User: The target is a DUF5675 domain-containing protein from unclassified Caudoviricetes.

Target sequence: MRLIQKRRYFEELTLSEVFTDKGEFVCRLVERPYLNNQPNVSCVPEGVYIFSPHKSPSQGDCFILEAHSLGVYTQTHPKAVRTHILWHVGNTAKDVIGCAAVGQEFTSIGGAWGVNNSRVTLDRLKKLITKQTFLIIEKH

Starting minibinder: MKDKYTLADILALLQEVLEERGEEGELTDEQMEKFNEIGAEILKSGKKYSKKEAVKIVKEILK

Folding the sequences together gives this model.
């Protein structure tokens, strides 16, 4: 099973819907705007990623992205532009600092768009995606 | 239908080959770099491939 993330870009955030390669809905994401892959302020570039179950000291169970030709590494590296880019629990773009918050539905939170049911959704994803696969990030 | 392979179809083929080898998730750094380079080109172009071309792409990644 491969994942396809279809992004819509807005001035203050990026919203995505994720599907399997057979067209089945998986989850929704919120990310920061795209700002030239700049660390700590931008979501990661469109492209093809290796996508793996992961366990983070700060986030616990999550998923990690890797695409070396896009400067995205799992750990510190001389060629890395970004490291430790995760799908993890969160609700708004401010919660993620360049990562992605997973959720079930888009919702308004304090006047800003985000995702709901993030913990429940992440727990469901961990049962669905148990081993490394590929993620395609593309514009809707 | 399957005469026109998308990027997703090519990745499915690649994953099948890795599983057959018992190498699931074991791309070398060089293979990873080739995978990302080729994947980015395909995604940008939106090109579709014949089965023969798709197999050649997978072999190039795993070379």
């Amino acid at each position: 099973m491969r994942l396809i993330q279809k992004r819509r870009y807005f001035e203050e955030l990026t919203l995505s819907e994720v599907f399997t390669d057979k067209g089945e809905f998986v989850c929704r994401l919120v990310e920061r705007p795209y700002l030239n892959n700049q660390p700590n302020v931008s979501c990661v570039p469109e492209g093809v990623y290796i996508f793996s179950p992961h366990k983070s000291p700060s986030q616990g169970d999550c998923f990690i992205l890797e695409a070396h030709s896009l400067g995205v590494y799992t750990q510190t590296h001389p060629k890395a532009v970004r490291t430790h880019i995760l799908w993890h629990v969160g609700n708004t773009a401010k919660d993620v600092i360049g990562c992605a918050a997973v959720g079930q539905e888009f919702t308004s939170i304090g006047g800003a768009w985000g995702v709901n049911n993030s913990r429940v959704t992440l727990d469901r994803l961990k049962k669905l995606i148990t081993k490394q696969t590929f993620l395609i990030i593309e514009k809707h | 239908m399957k005469d026109k392979y998308t990027l997703a179809d090519i990745l499915a083929l690649l994953q099948e080959v890795l599983e057959e080898r018992g190498e699931e998730g074991e791309l070398t750094d060089e293979q990873m770099e080739k995978f990302n380079e080729i994947g980015a080109e395909i995604l940008k172009s939106g090109k579709k491939y014949s089965k023969k071309e798709a197999v050649k792409i997978v072999k190039e990644i795993l070379k």

Expert: All the structures and binding changes discussed here are computed predictions, not experimental observations.

User: Quick sanity check on L11N with A12E in the binder: predicted gain, loss, or wash?

Expert: Loss. In helix 1, the binder's L11 rests against the target's V48, F134 and I136, while A12 meets the target's R2. The variant has no reliable placement, so its contacts are unknown. A polar asparagine probably suits that hydrophobic patch poorly, but this step cannot separate the two substitutions. The starting sequence remains the working design.

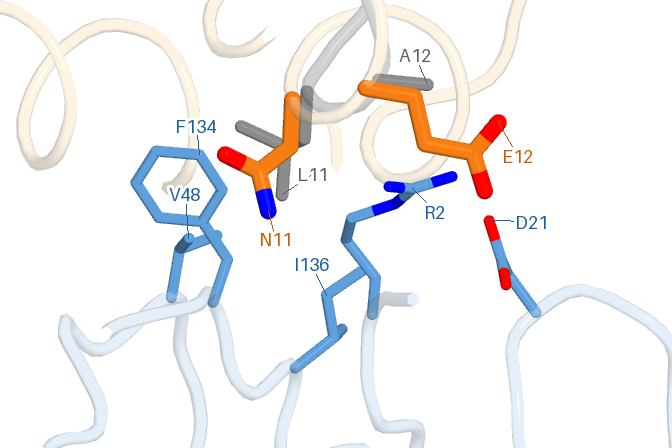
L11N and A12E overlaid on the earlier pose, with old side chains gray, new ones orange, and target residues R2, D21, V48, F134 and I136 blue. Throughout, dashed lines are the polar contacts of just the one model drawn; the text goes by what most predictions agree on, which may be fewer bonds.

User: Is predicted binding impaired by N36E?

Expert: Not at all; it's enhanced. In helix 2, N36 lies against the target's A67 and S69. Glutamate keeps those contacts, reaches H68, and forms hydrogen bonds to the S69 side chain and the backbone of H68 and S69. These bonds plausibly outweigh the loss of a salt bridge between the binder's E19 and the target's K131. N36E joins the working design.

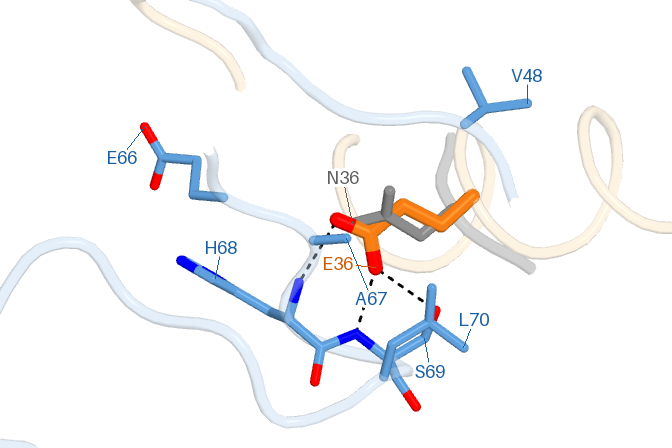
N36E beside target residues A67, H68 and S69.

User: Consider A12D with L43T. Does the pair raise, lower, or preserve modelled binding?

Expert: Lowers it sharply. A12 only grazes the target's R2, while L43 in helix 2 covers the target's G47 and I136. No dependable pose emerges afterward. Threonine may be too short and polar to replace leucine, or aspartate may fit badly at position 12; either could be responsible.

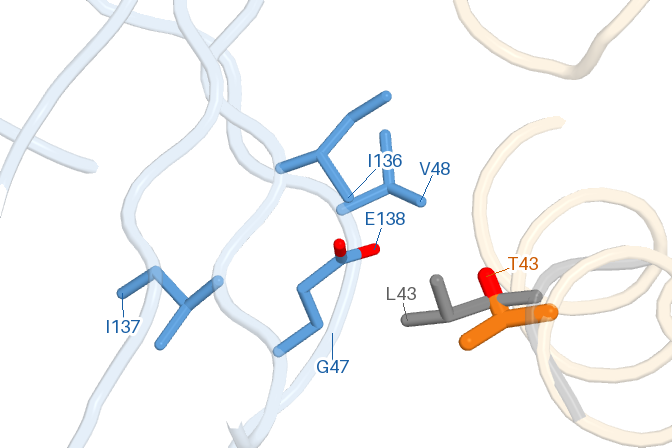
L43T overlaid on the earlier pose, near target residues G47, I136 and E138.

User: Is the variant with M32K and A40L predicted to bind worse than the working design?

Expert: No, better. Both sites are in helix 2. M32 touches the target's I50 and H68; lysine keeps I50 and adds a salt bridge to the target's E66. Position 40 stays peripheral, with alanine brushing the target's V48 and leucine also skimming E46, G47 and L70. The binder's E36 stops packing against H68. The new charge pair is a tempting explanation, though neither substitution is tested alone. Both are carried forward.

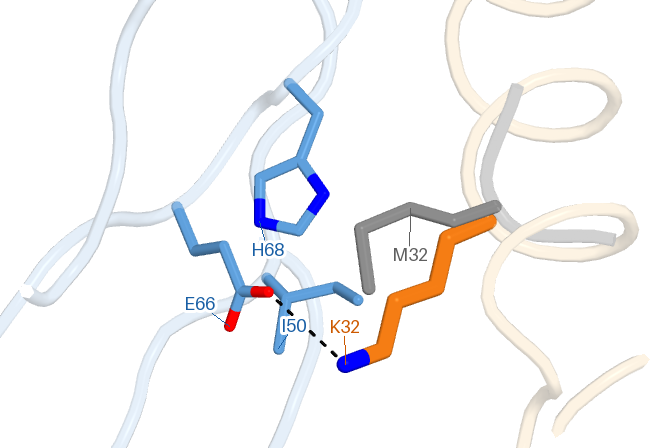
M32K with target residues I50, E66 and H68.

User: Quick check on A12F: gain, loss, or wash in the prediction?

Expert: A large loss. A12 sits just within reach of the target's R2 and D21, and with phenylalanine the binder cannot be placed with confidence. Alanine's light contact may conceal a tight space with no room for an aromatic ring.

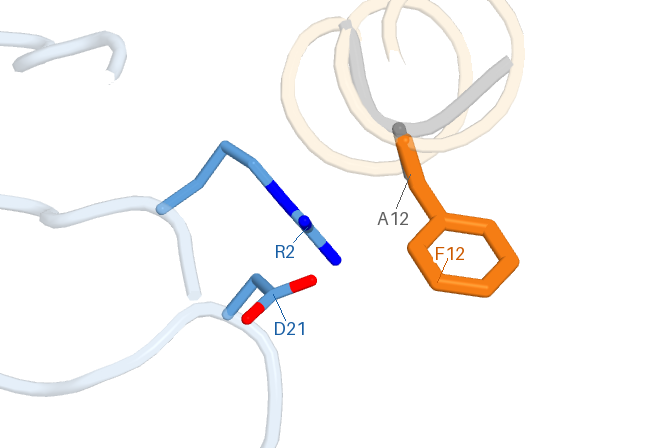
A12F near target residues R2 and D21.

User: Do L7M and E37D together impair computed binding?

Expert: Yes, they impair it. L7 in helix 1 contacts the target's I136, and methionine adds V48. In helix 2, aspartate turns E37's faint contact with the target's S69 into a hydrogen bond. The binder's L43 also reaches V48, but its E24 loses a salt bridge to the target's K131. With these gains on offer, the contacts don't readily explain the decline.

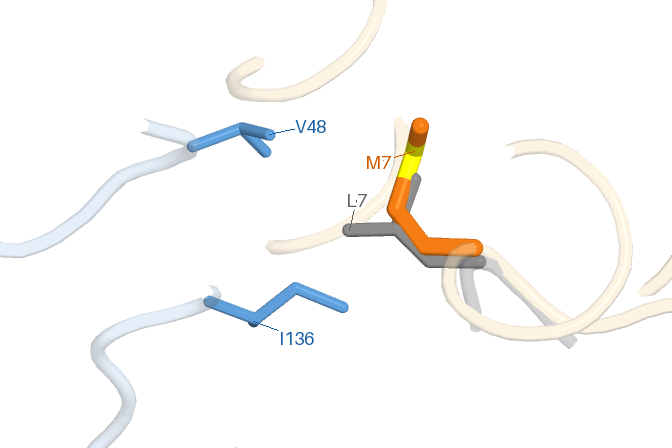
L7M beside target residues V48 and I136.

User: Consider L7Y. Does it raise, lower, or preserve predicted binding?

Expert: Lowers it. Tyrosine meets the target's V48 instead of I136, and the binder shifts. Its L11 gains contact with the target's R2, and its Q15 touches the target's M1 and hydrogen-bonds to that backbone. Meanwhile, binder residues E24, F35 and L43 lose their links to K131, V48 and G47, respectively. The larger ring seems to fit only by unsettling both helices.

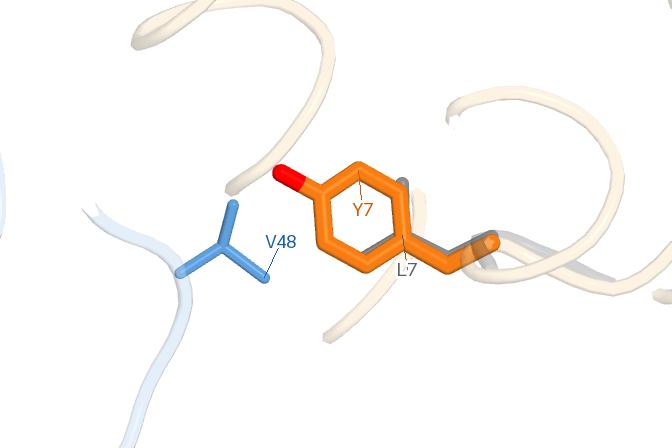
L7Y near the target's V48, with the old binder overlaid on the new pose.

User: Is the L11E variant expected to bind worse than the working design?

Expert: Yes, far worse. Leucine nestles among the target's V48, F134 and I136, whereas glutamate leaves no trustworthy pose. Burying a charge against nonpolar side chains is costly, and together with the earlier asparagine variant, this suggests position 11 needs to be hydrophobic.

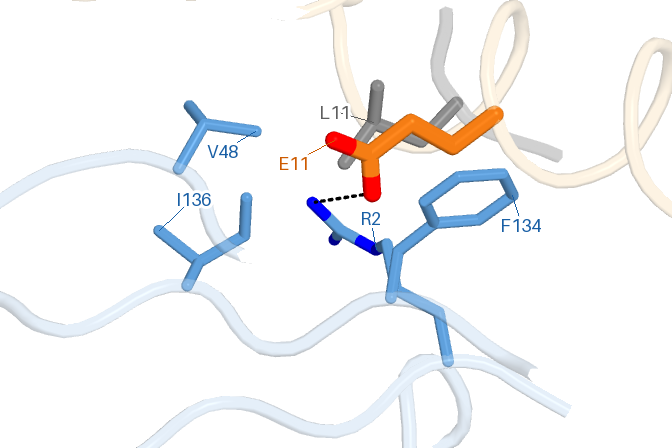
L11E with target residues R2, V48, F134 and I136.

User: Sanity check on K32Y with L43H: predicted gain, loss, or wash?

Expert: Loss. Tyrosine retains the target's I50 but gives up the E66 salt bridge. Histidine keeps L43's contacts with the target's G47 and E138, trading I136 for a hydrogen bond to the I137 backbone. The binder's L11 also loses the target's V48. The new bond apparently cannot repay the lost charge pairing and packing, though each substitution's share is unclear.

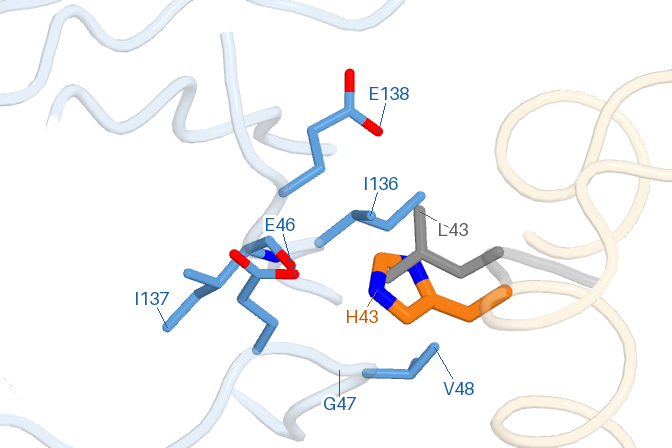
L43H among target residues G47, I136, I137 and E138.

User: Is modelled binding impaired by L14H?

Expert: Yes, impaired. Both side chains lean on the target's F134 from helix 1, and the binder's L7 even gains the target's V48, so the contacts alone don't account for it. The more polar histidine may simply be a poorer partner for that phenyl ring.

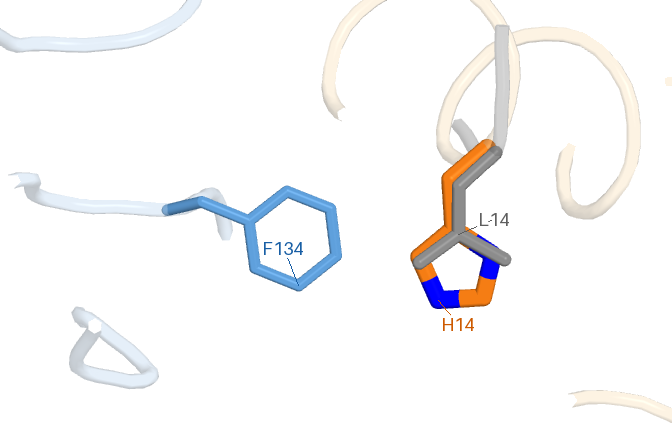
L14H next to the target's F134.

User: Consider L11M. Is it expected to raise, lower, or preserve binding?

Expert: Preserve it, roughly. Methionine holds on to the target's F134 and I136 and exchanges V48 for R2. A flexible nonpolar chain seems an adequate stand-in here, consistent with a need for hydrophobicity. With no clear advantage, the working design keeps L11.

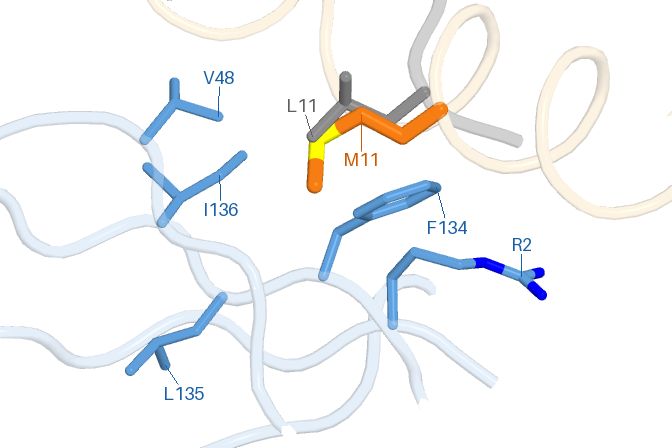
L11M with target residues R2, V48, F134 and I136.

User: Does the variant with A12K and Q15L bind worse than the working design in the prediction?

Expert: Yes, much worse. A12 lightly touches the target's R2 and D21, while Q15, also in helix 1, hydrogen-bonds to R2 and lies against F134. The variant has no convincing bound arrangement. Leucine cannot make that bond, and lysine brings bulk and positive charge near R2, so both are suspects.

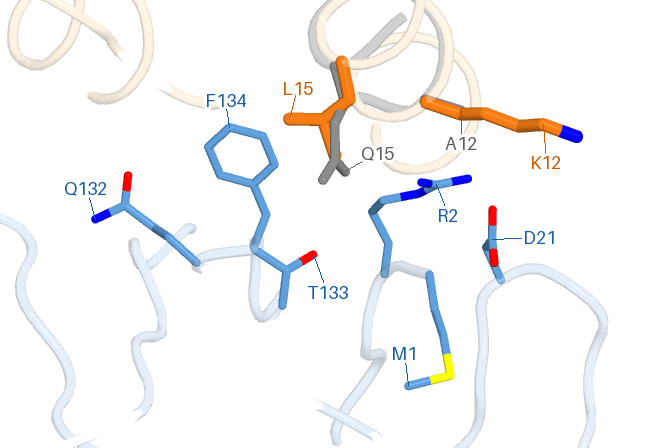
Q15L and A12K near target residues R2, D21, T133 and F134.

User: Quick check on Q15Y alone: computed gain, loss, or wash?

Expert: A heavy loss. Glutamine's hydrogen bond to the target's R2 and its contact with F134 give way to a pose too uncertain to interpret. Tyrosine can also hydrogen-bond, but its hydroxyl sits beyond a rigid ring, so the site probably prefers a slimmer, flexible polar group.

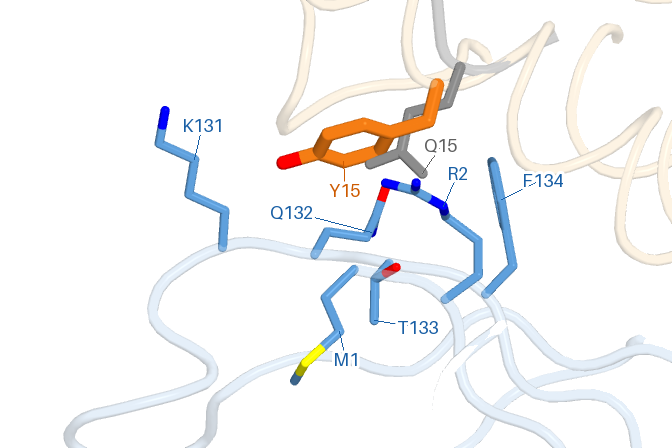
Q15Y among target residues R2, Q132, T133 and F134.

User: Is K32S predicted to impair binding?

Expert: Yes, it is. Serine loses the salt bridge to the target's E66 and scarcely reaches I50. Lysine appears to do double duty, with its carbon chain against I50 and its charged tip paired with E66.

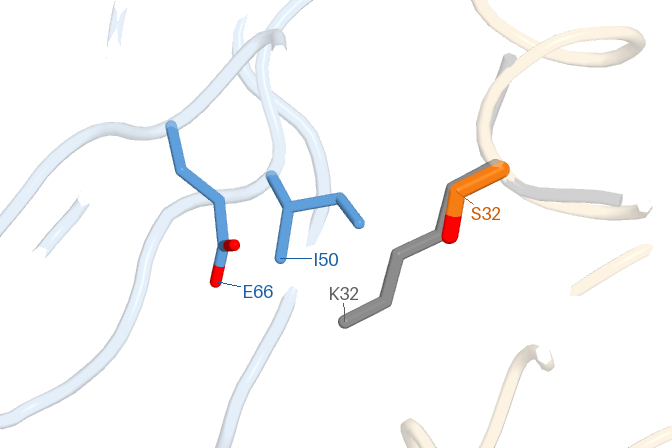
K32S with target residues I50 and E66.

User: Consider K32M with L43N. Does this step raise, lower, or preserve expected binding?

Expert: Lowers it greatly. The restored methionine touches the target's I50, E66 and H68 but forms no salt bridge. Asparagine only skims the target's G47, I136, I137 and E138, a surface where leucine sits snugly. Elsewhere, contact with the target's V48 passes from the binder's L11 to L7, and its E36 regains packing against H68. Losing both the charge pair and a hydrophobic contact patch may explain the size of the drop.

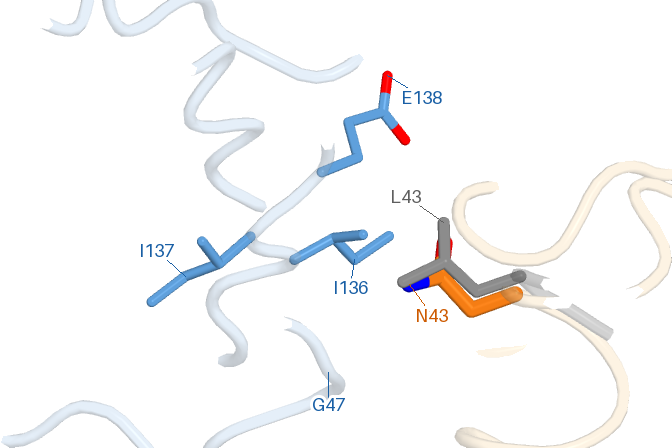
L43N near target residues G47, I136, I137 and E138.

User: Is the K32P variant a worse predicted binder than the working design?

Expert: Yes, it is worse. Proline still contacts the target's I50, and the binder's E36 picks up packing with H68, but the bridge to E66 is gone. Proline may also strain helix 2. Every replacement of K32 so far loses that bridge and fares worse, which points to the charge mattering.

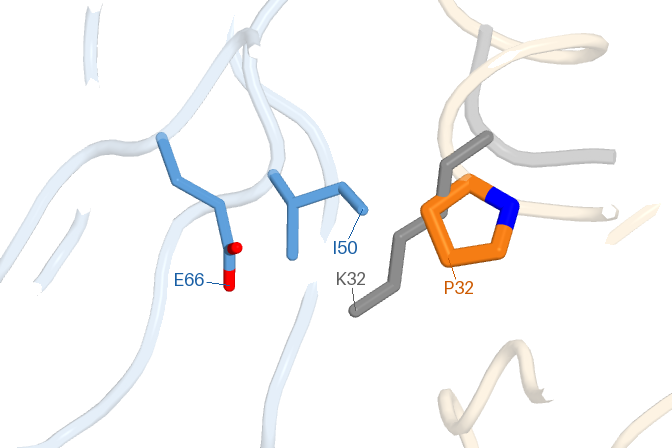
K32P beside target residues I50 and E66.

User: Sanity check on L7Y with E36H: modelled gain, loss, or wash?

Expert: A large loss. Beforehand, L7 touches the target's I136, and E36 touches A67 and hydrogen-bonds to H68 and S69. Afterward, no pose is credible. L7Y alone does less damage, so histidine probably adds to it, perhaps because its ring cannot reproduce those bonds.

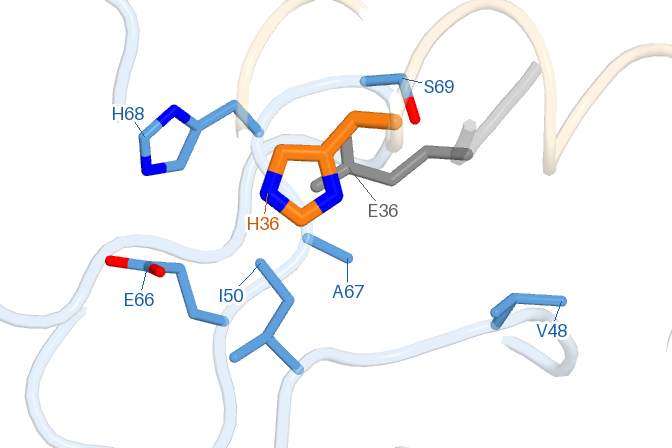
E36H with target residues E66, A67, H68 and S69.

User: Is predicted binding impaired by E36S?

Expert: Not at all; it's greatly enhanced. Serine keeps glutamate's contact with the target's A67 and its hydrogen bonds to the S69 side chain and the H68 and S69 backbone. Binder residues L7, K32 and E33 gain packing against the target's V48, H68 and S69, respectively, although E24 loses its bridge to K131. A short side chain serving the same partners may let the helix settle more closely without burying a charge. E36S enters the working design.

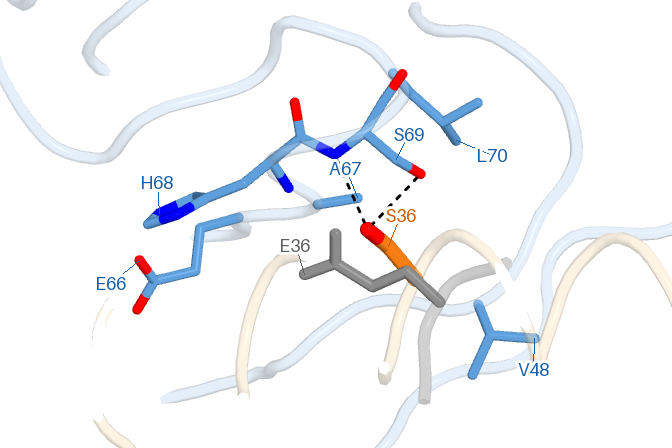
E36S beside target residues A67, H68 and S69.

User: Which design comes out best overall?

Expert: The one carrying M32K, N36S and A40L relative to the start. It is predicted to bind far better than the starting design, with a confidently modelled interface.

Final sequence: MKDKYTLADILALLQEVLEERGEEGELTDEQKEKFSEIGLEILKSGKKYSKKEAVKIVKEILK

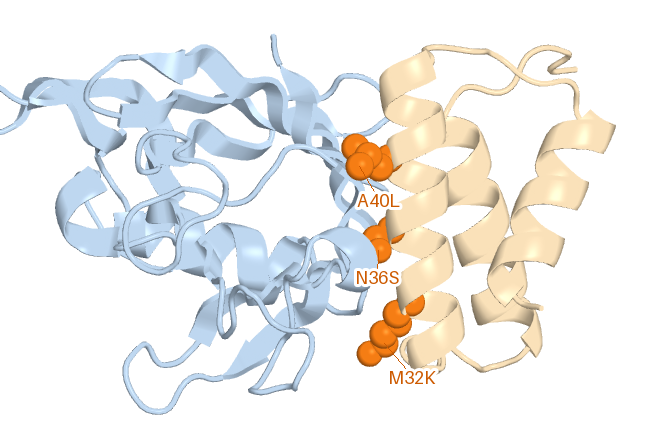
The whole final complex, with the target pale blue, the binder pale orange, and side chains that differ from the start as orange spheres.

User: What does this target want from a binder?

Expert: The predictions favor hydrophobic cover for the target's V48, F134 and I136, supplied by the binder's L7, L11, L14, F35 and L43. Leucine does well at 7, 11, 14 and 43, and methionine is tolerated at 11. F35 is never varied, so its role rests on contacts alone.

Around that core, they favor well-fitted polar groups. Glutamine at 15 hydrogen-bonds to the target's R2, T133 and Q132 backbone. Lysine at 32 lies along I50 and pairs with E66. At 36, a small serine bonding to H68 and S69 does best. The binder's E19 and E33 also form salt bridges with the target's K131 and K79, though neither is tested, and the value of L40 by itself is unknown.

The predictions favor keeping alanine at 12 and disfavor aromatic rings at 7, 12 and 15, charge at 11, histidine at 14, and removing the positive charge at 32. Polar replacements at 11 and 43 and histidine at 36 also look unfavorable, though that evidence comes from paired substitutions.